Interviewer: The target is a NIPSNAP domain-containing protein from the Terrabacteria group: MKVFHGTTWNVKPDRMGDFIKYCAKAAELHKSLGAEDVRLMSTIAGGPQTQFMYVMVVESEEAFGSLMKTLNNSAEWSALNKEFFADPCGEVVNASLRQDIFS

The starting nanobody, numbered sequentially along its chain: QVQLVETGGGSVQAGDSLTLSCAASERSISSLDLGWYRQVPGKEREPVAALNGLTGLTNYADSVEGRFTISRDNAKNTMYLRMSSLKPEDTAVYYCAAGEASVLFRSFNYWGQGTQVTVSS

In silico complex, binder last:
Amino acid sequence: MKVFHGTTWNVKPDRMGDFIKYCAKAAELHKSLGAEDVRLMSTIAGGPQTQFMYVMVVESEEAFGSLMKTLNNSAEWSALNKEFFADPCGEVVNASLRQDIFS
Amino acid sequence: QVQLVETGGGSVQAGDSLTLSCAASERSISSLDLGWYRQVPGKEREPVAALNGLTGLTNYADSVEGRFTISRDNAKNTMYLRMSSLKPEDTAVYYCAAGEASVLFRSFNYWGQGTQVTVSS
């Protein structure tokens, strides 16, 4: 079954462009390391306009575990996390790991 | 759910060391993202240190890098913040945090009540 890892973020209003740039770099790296798809979604309704959702799609729980191990050894991922952490532009609201029952 | 309780705060002099502890219950911390935040009255809560629960990757605020260390002891279900070379600017309420491990940046859903650290010159 396909697996969906989702994180929902509240982003500082004057830093939304920075957040999008960080997520674009993360998405490129995640896809290059085995993610099937990555989506960054903004809020149209049902929450603040500064709220975003980042979703990474992988083909199985096993593929998710393999990607986590690869990220642990990635200097590029480590550098991106350090940069974000030094001056964060948003806060996570929730995270989930879900599977697609129909896949 | 996980419940978090900080201990180890107090008053110290500039240049001293202090270790904060954060005991977790209801759930093992071995698969959680872990972090420490701090807050000065009238300012936003700011990140200090983070540890990814699946990978062990750590990150630090520039203001504390080289002086502070986040760690965990899975057997004791406890995370730590070792603070050395303390400065008056480190005076704040320190919060431990935990959340589900994340593929993106950190996610924190559970928070402690906070412990005061005061550093006198």

Designer: All structures here are computed, and every verdict on binding rests on those predictions rather than on measurement.

Interviewer: Take T55N+F105M. The binder's Thr55, in CDR2, touches the target's Asn72 and makes a backbone hydrogen bond to it. Phe105, in CDR3, lies against the target's Trp9, Tyr22, Trp77, Leu80, Asn81 and Phe84. Is this mutant expected to keep, gain or lose binding?

Designer: Likely to lose it, and no reliable complex emerges. Methionine may suit that aromatic pocket less than a ring does, but either replacement could be responsible.

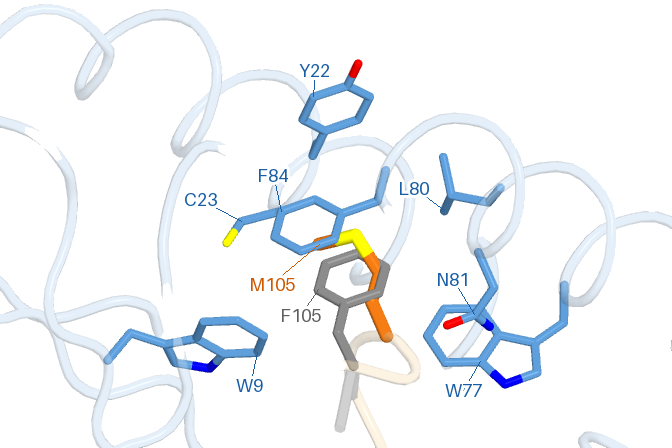
F105M beside the target's Trp9, Tyr22, Trp77 and Phe84, with the old side chain gray, the new one orange and target residues blue. Each close-up shows one of several predicted models, with close polar atoms joined by dashes; the text goes by what most predictions agree on, which may be fewer bonds.

Interviewer: Does T55K alone, at that contact with the target's Asn72, make the modelled association less stable?

Designer: Yes, and the binder's placement is uncertain. A long, charged lysine may fit poorly where compact threonine meets the helix.

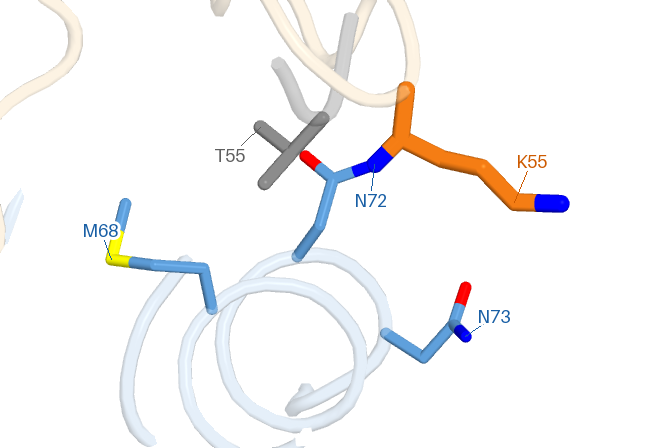
T55K with the target's Met68, Asn72 and Asn73.

Interviewer: The binder's Leu104, in CDR3, rests on the target's Trp9 and Tyr54. Is predicted binding lower or higher after L104T?

Designer: Lower, with no trustworthy pose. Shorter, more polar threonine probably cannot cover those rings as leucine does.

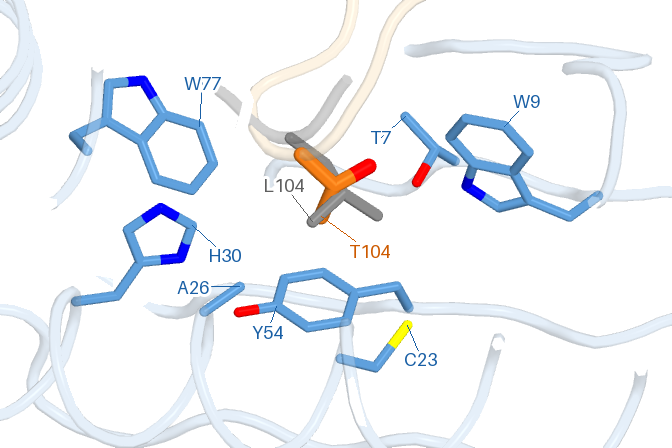
L104T with the target's Trp9, Cys23 and Tyr54.

Interviewer: In F105Q+F108K, the binder's Phe105 occupies the aromatic pocket, while Phe108 has no steady target contact. Stronger, weaker or unchanged?

Designer: A weaker binder is predicted, with no dependable placement. I suspect the lost ring at 105, though neither replacement is isolated.

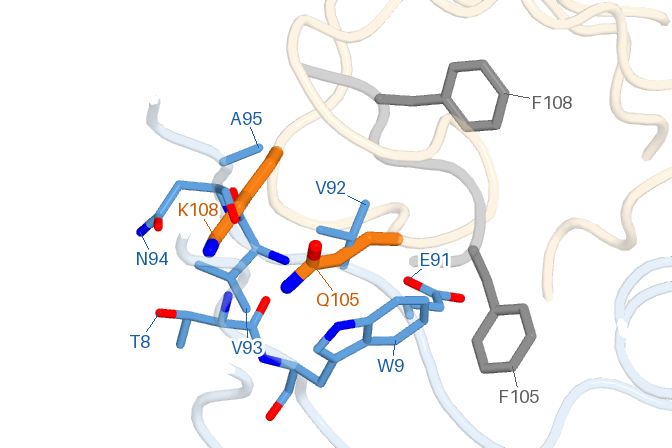
F105Q+F108K laid onto the earlier design's pose, with the target's Trp9, Glu91 and Val92.

Interviewer: The binder's Arg106, in CDR3, hydrogen-bonds to the target's Asn81. Does R106S make a better or worse binder?

Designer: A far better one, by prediction, and it becomes the template, the design that subsequent replacements build on. Serine only grazes the target's Phe84, but the binder's Thr55 now reaches Leu71, and its Asn59 bonds to the backbone of Lys82. Removing the bulky arginine may let the loops settle closer.

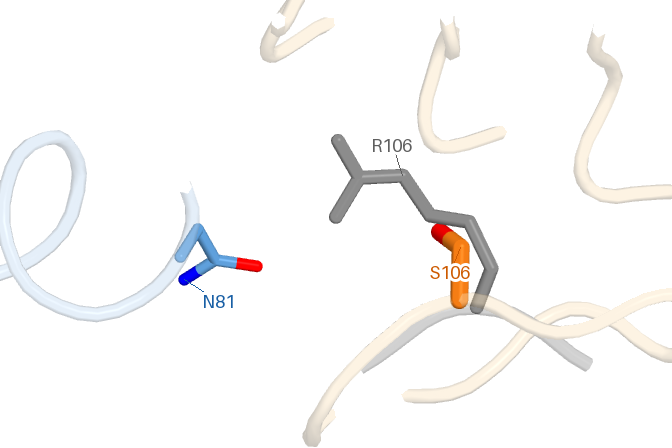
R106S with the target's Asn81.

Interviewer: Consider N52Q+V103I. The binder's Asn52, in CDR2, has no steady contact. Val103, in CDR3, touches the target's His5, Tyr54, Met56, Phe64 and Met68, and its backbone bonds to His30. Is the mutant expected to attach better?

Designer: Yes, and both replacements enter the template. The longer Gln52 hydrogen-bonds to the target's Trp77 and Asn81. Ile103 stays in the largely hydrophobic pocket, though without the Phe64 and His30 contacts. The new bonds could explain the gain, but I cannot divide the credit.

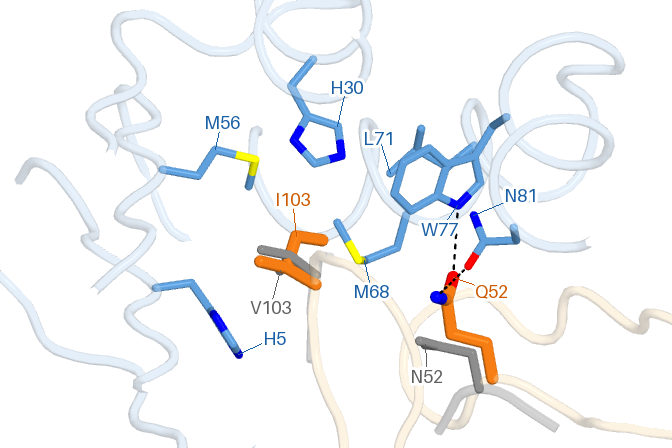
N52Q+V103I with the target's His5, Met56, Met68, Trp77 and Asn81.

Interviewer: The binder's Ser107 touches the target's Glu91 and hydrogen-bonds to the backbone of Val92. Should S107K keep, gain or lose binding in the model?

Designer: Lose a great deal. Lysine still touches Glu91 and makes a backbone bond with the target's Gly90, but the Val92 bond goes, and the binder's Phe105 leaves Trp9 and Tyr22. The small serine probably holds the loop in position.

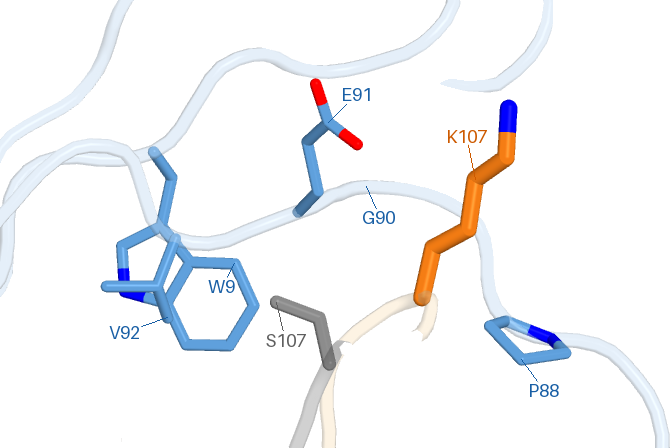
S107K with the target's Gly90, Glu91 and Val92.

Interviewer: In the template, Leu104 touches the target's Trp9, Phe19, Cys23 and Tyr54, while Asn109 brushes Glu91 and Val92. Does L104K+N109S destabilize the predicted association?

Designer: Yes, greatly, leaving no credible pose. Burying a charge at 104 is the likelier cause, although both replacements arrive together.

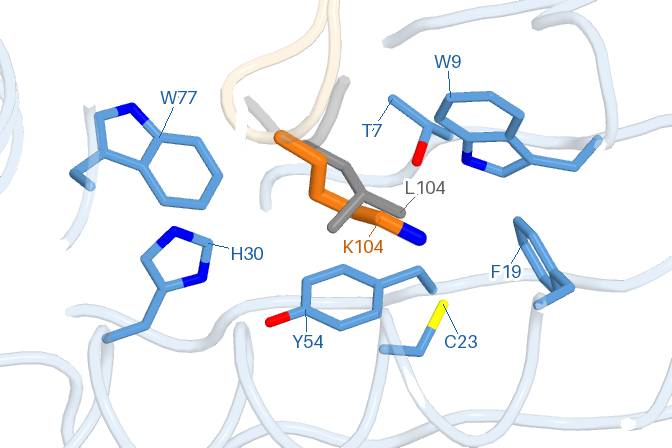
L104K with the target's Trp9, Phe19, Cys23 and Tyr54.

Interviewer: Is computed binding lower or higher after N109V alone, at that faint contact?

Designer: Essentially the same, so the template keeps asparagine. Valine also just skims the target's Glu91 and Val92, suggesting that this position contributes little.

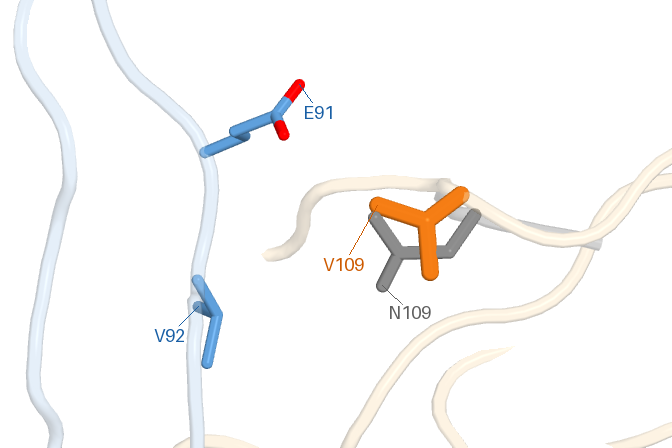
N109V with the target's Glu91 and Val92.

Interviewer: The binder's Ile103 sits among the target's His5, Tyr54, Met56 and Met68. How would you sort I103H: stronger, weaker or no change?

Designer: Much weaker, as predicted. Histidine keeps those neighbours and adds a hydrogen bond to His5, but the binder's Gln52 loses its bond to Trp77, and Leu104 leaves Phe19. A flat, polar ring probably suits this pocket less than a branched hydrocarbon.

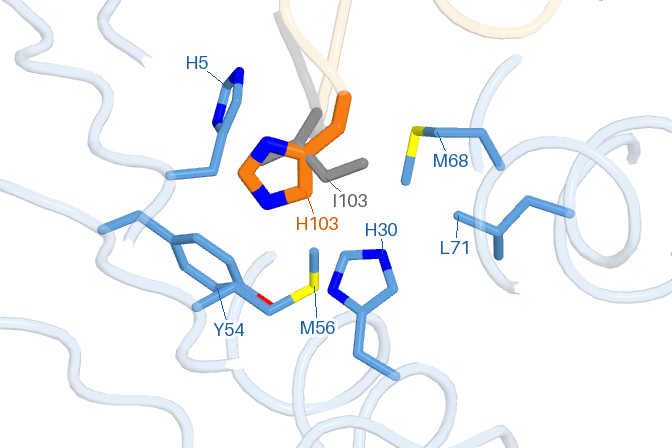
I103H with the target's His5, Tyr54, Met56 and Met68.

Interviewer: L104E+S106Y changes the binder's pocket leucine and the serine that lightly touches the target's Trp9 and Phe84. Better or worse?

Designer: Worse in the model. Glu104 hydrogen-bonds to the target's Thr7 and Trp9 but gives up Phe19 and Cys23. Tyr106 lies against the target's Asn81 and Phe85, while the binder's Asn59 and Phe105 lose their packing on Asn81. Buried charge, crowding or both could outweigh the new contacts.

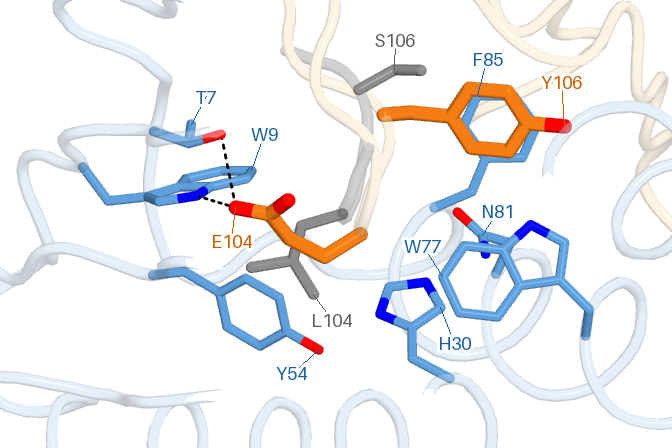
L104E+S106Y with the target's Thr7, Trp9, Asn81 and Phe85.

Interviewer: The binder's Ser102 makes only glancing contact with the target's His5, Thr7, Trp9 and Val92. Is S102Y predicted to attach better?

Designer: No, far less well. Tyrosine spreads over the target's Thr7, Val92, Asn94 and Ala95, but the binder's Ile103 loses Tyr54 and Leu104 loses Phe19. The extra bulk seems to pull its neighbours out of place.

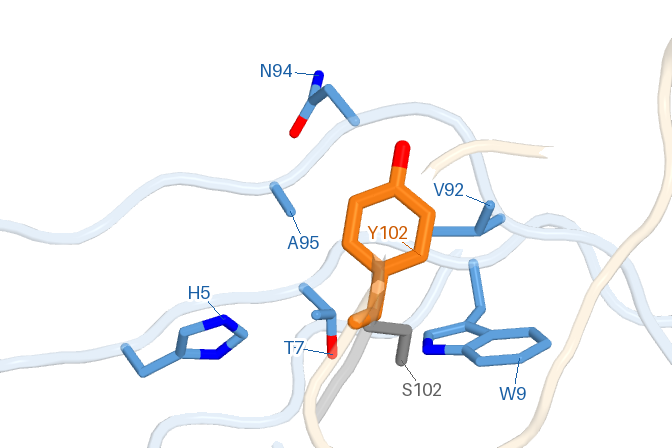
S102Y with the target's Thr7, Val92, Asn94 and Ala95.

Interviewer: I103V+S106P restores the binder's valine in the pocket by the target's Met56 and replaces the lightly touching Ser106. Is binding expected to hold, rise or fall?

Designer: To fall. Valine regains the target's His30 and Phe64, proline hardly meets Asn81 and Phe84, and the binder's Phe105 loses Trp9. Proline may constrain the loop, but the smaller residue at 103 could also matter.

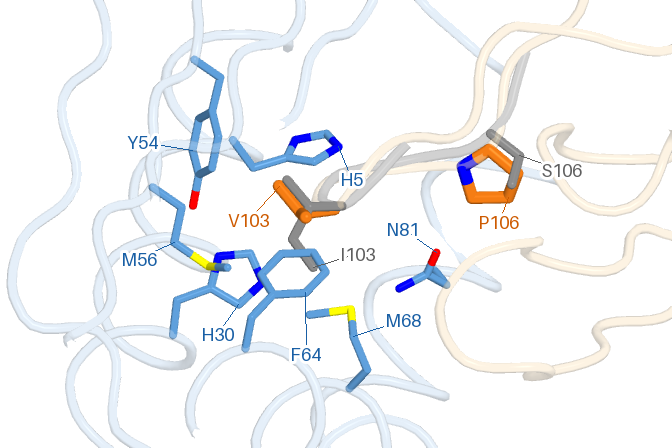
I103V+S106P with the target's His30, Met56, Phe64 and Asn81.

Interviewer: The binder's Leu54, in CDR2, touches the target's His5. Does L54Y make the modelled association less stable?

Designer: No, stability is about the same, and leucine stays. Tyrosine adds the target's Phe64 and Met68, while the binder's Leu104 loses Phe19. There appears to be room for a ring, without a net benefit.

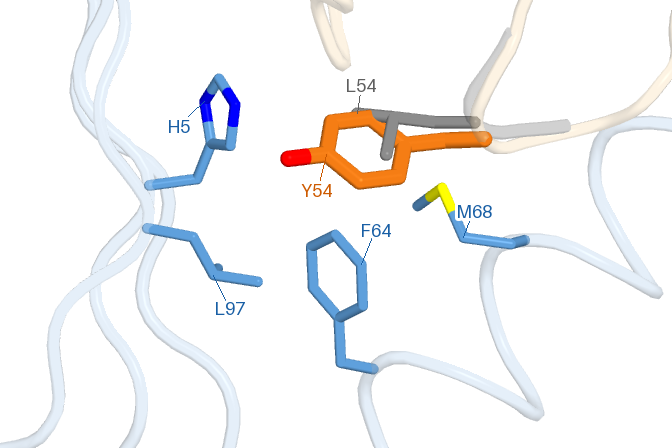
L54Y with the target's His5, Phe64 and Met68.

Interviewer: Back at the binder's Ile103, against the target's His5, Tyr54, Met56 and Met68, is predicted binding lower or higher after I103P?

Designer: Much lower. Proline gains a backbone bond to the target's His30 but misses Tyr54, and the binder's Leu104 slips off Phe19. It probably underfills the pocket and restricts the backbone.

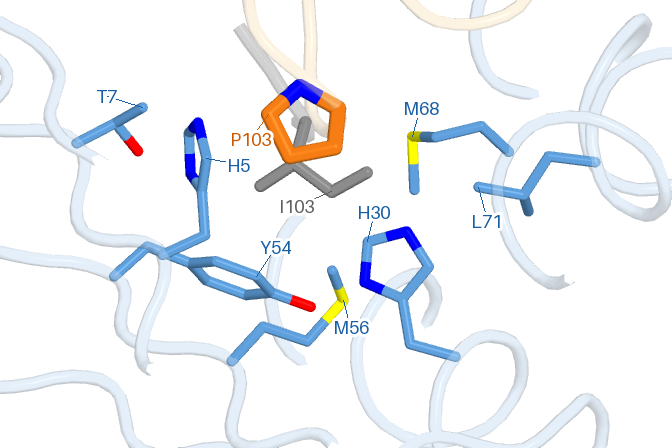
I103P with the target's His5, His30, Tyr54 and Met56.

Interviewer: The binder's Gly56 grazes the target's Asn72, and Ser102 skims the strands around Thr7. Is G56P+S102T stronger, weaker or unchanged?

Designer: Weaker, the model says. Proline packs against Asn72 and threonine against Thr7, but the binder's Gln52 loses its bond to Trp77, Leu54 leaves His5, and Leu104 leaves Phe19. Either replacement might shift its loop.

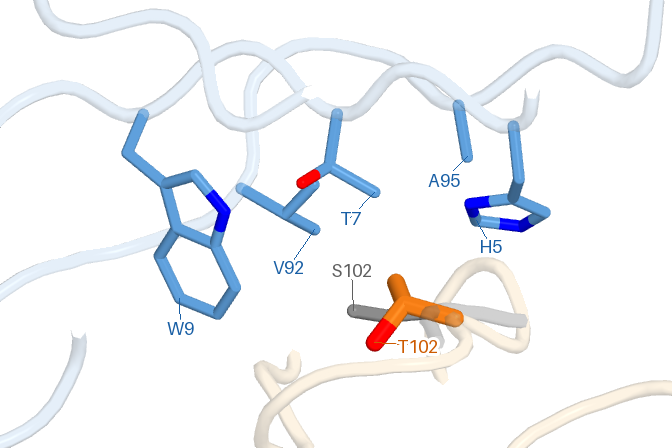
S102T with the target's His5, Thr7 and Trp9.

Interviewer: Does L104M, where the binder's leucine meets the target's Trp9, Phe19, Cys23 and Tyr54, make a better or worse binder?

Designer: A far worse one is predicted. Methionine adds the target's Thr7 and Ala26 but misses Phe19, and the binder's Ile103 loses Tyr54. Since methionine is hydrophobic too, I infer that leucine's branched shape matters.

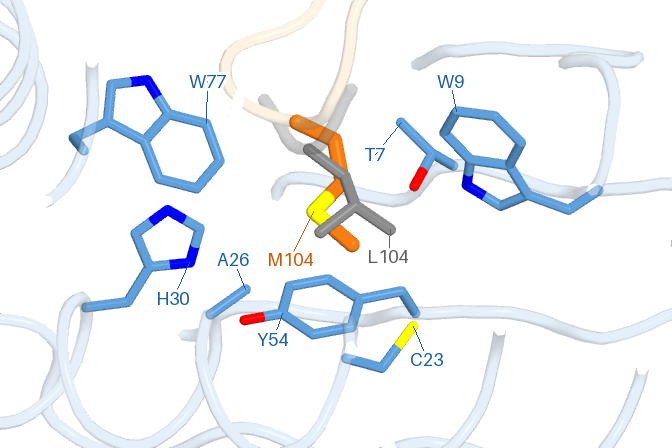
L104M with the target's Thr7, Trp9, Cys23, Ala26 and Tyr54.

Interviewer: The binder's Asn59, in CDR2, touches the target's Asn81 and Lys82 and bonds to the latter's backbone. Is N59Y expected to attach better?

Designer: Yes, and it joins the template. Tyrosine gives up that bond but covers the target's Asn81, Lys82 and Phe85. The binder's Phe108 also reaches Phe85, and Gly56 gains a backbone bond to Asn72. A broad ring probably suits this helix face.

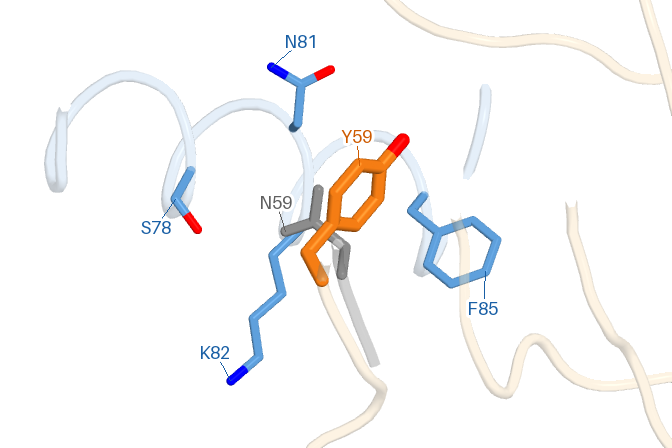
N59Y with the target's Asn81, Lys82 and Phe85.

Interviewer: With the binder's Leu54 on the target's His5 and Phe108 now on Phe85, is L54Y+F108H likely to keep, gain or lose binding?

Designer: Likely to keep it, so neither replacement is adopted. The tyrosine again adds the target's Phe64 and Met68, while histidine scarcely reaches Phe85 and the binder's Phe105 loses Trp77. Gains and losses may cancel.

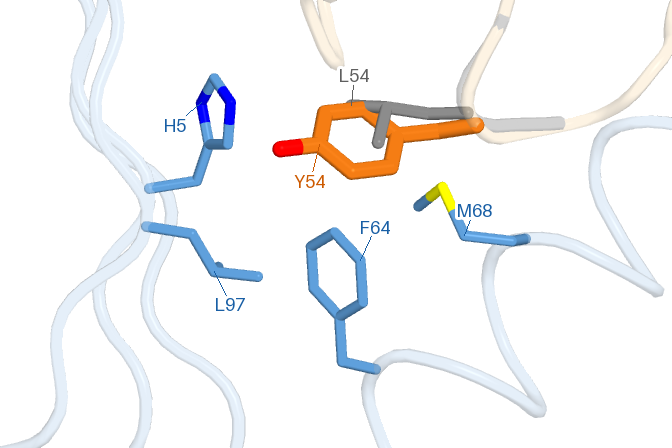
L54Y with the target's His5, Phe64 and Met68.

Interviewer: Which design comes out best overall?

Designer: The one carrying N52Q+N59Y+V103I+R106S, predicted with a confident interface to bind far better than the start: QVQLVETGGGSVQAGDSLTLSCAASERSISSLDLGWYRQVPGKEREPVAALQGLTGLTYYADSVEGRFTISRDNAKNTMYLRMSSLKPEDTAVYYCAAGEASILFSSFNYWGQGTQVTVSS

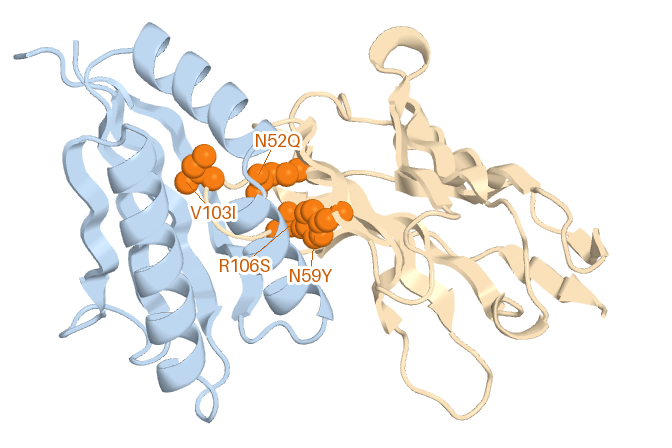
The final complex, with the target pale blue, the binder pale orange and side chains that differ from the start as orange spheres.

Interviewer: What does this target want from a binder?

Designer: The predictions favor a closely fitted hydrophobic CDR3 tip: isoleucine at 103 against the target's Met56 and Met68, leucine at 104 against Trp9 and Tyr54, and phenylalanine at 105 in the aromatic pocket, although 105 is only ever changed alongside another position. Small serines are favored around that tip, at 102, 106 and 107, the last bonding to the target's Val92 backbone.

In CDR2, they favor threonine at 55 by the target's Asn72, glutamine at 52 reaching Trp77 and Asn81, and tyrosine at 59 against Phe85. The binder's Tyr37, Pro47 and Ala50 also surround Phe85, while its Asp62 and Glu65 form salt bridges with Lys82. Positions 54 and 109 look more tolerant.

The predictions argue against polar or charged residues in the hydrophobic pockets, proline at 103, methionine at 104, lysine at 55 and bulk flanking the tip. Extra contacts seem to help little when they displace the residues that carry the interface.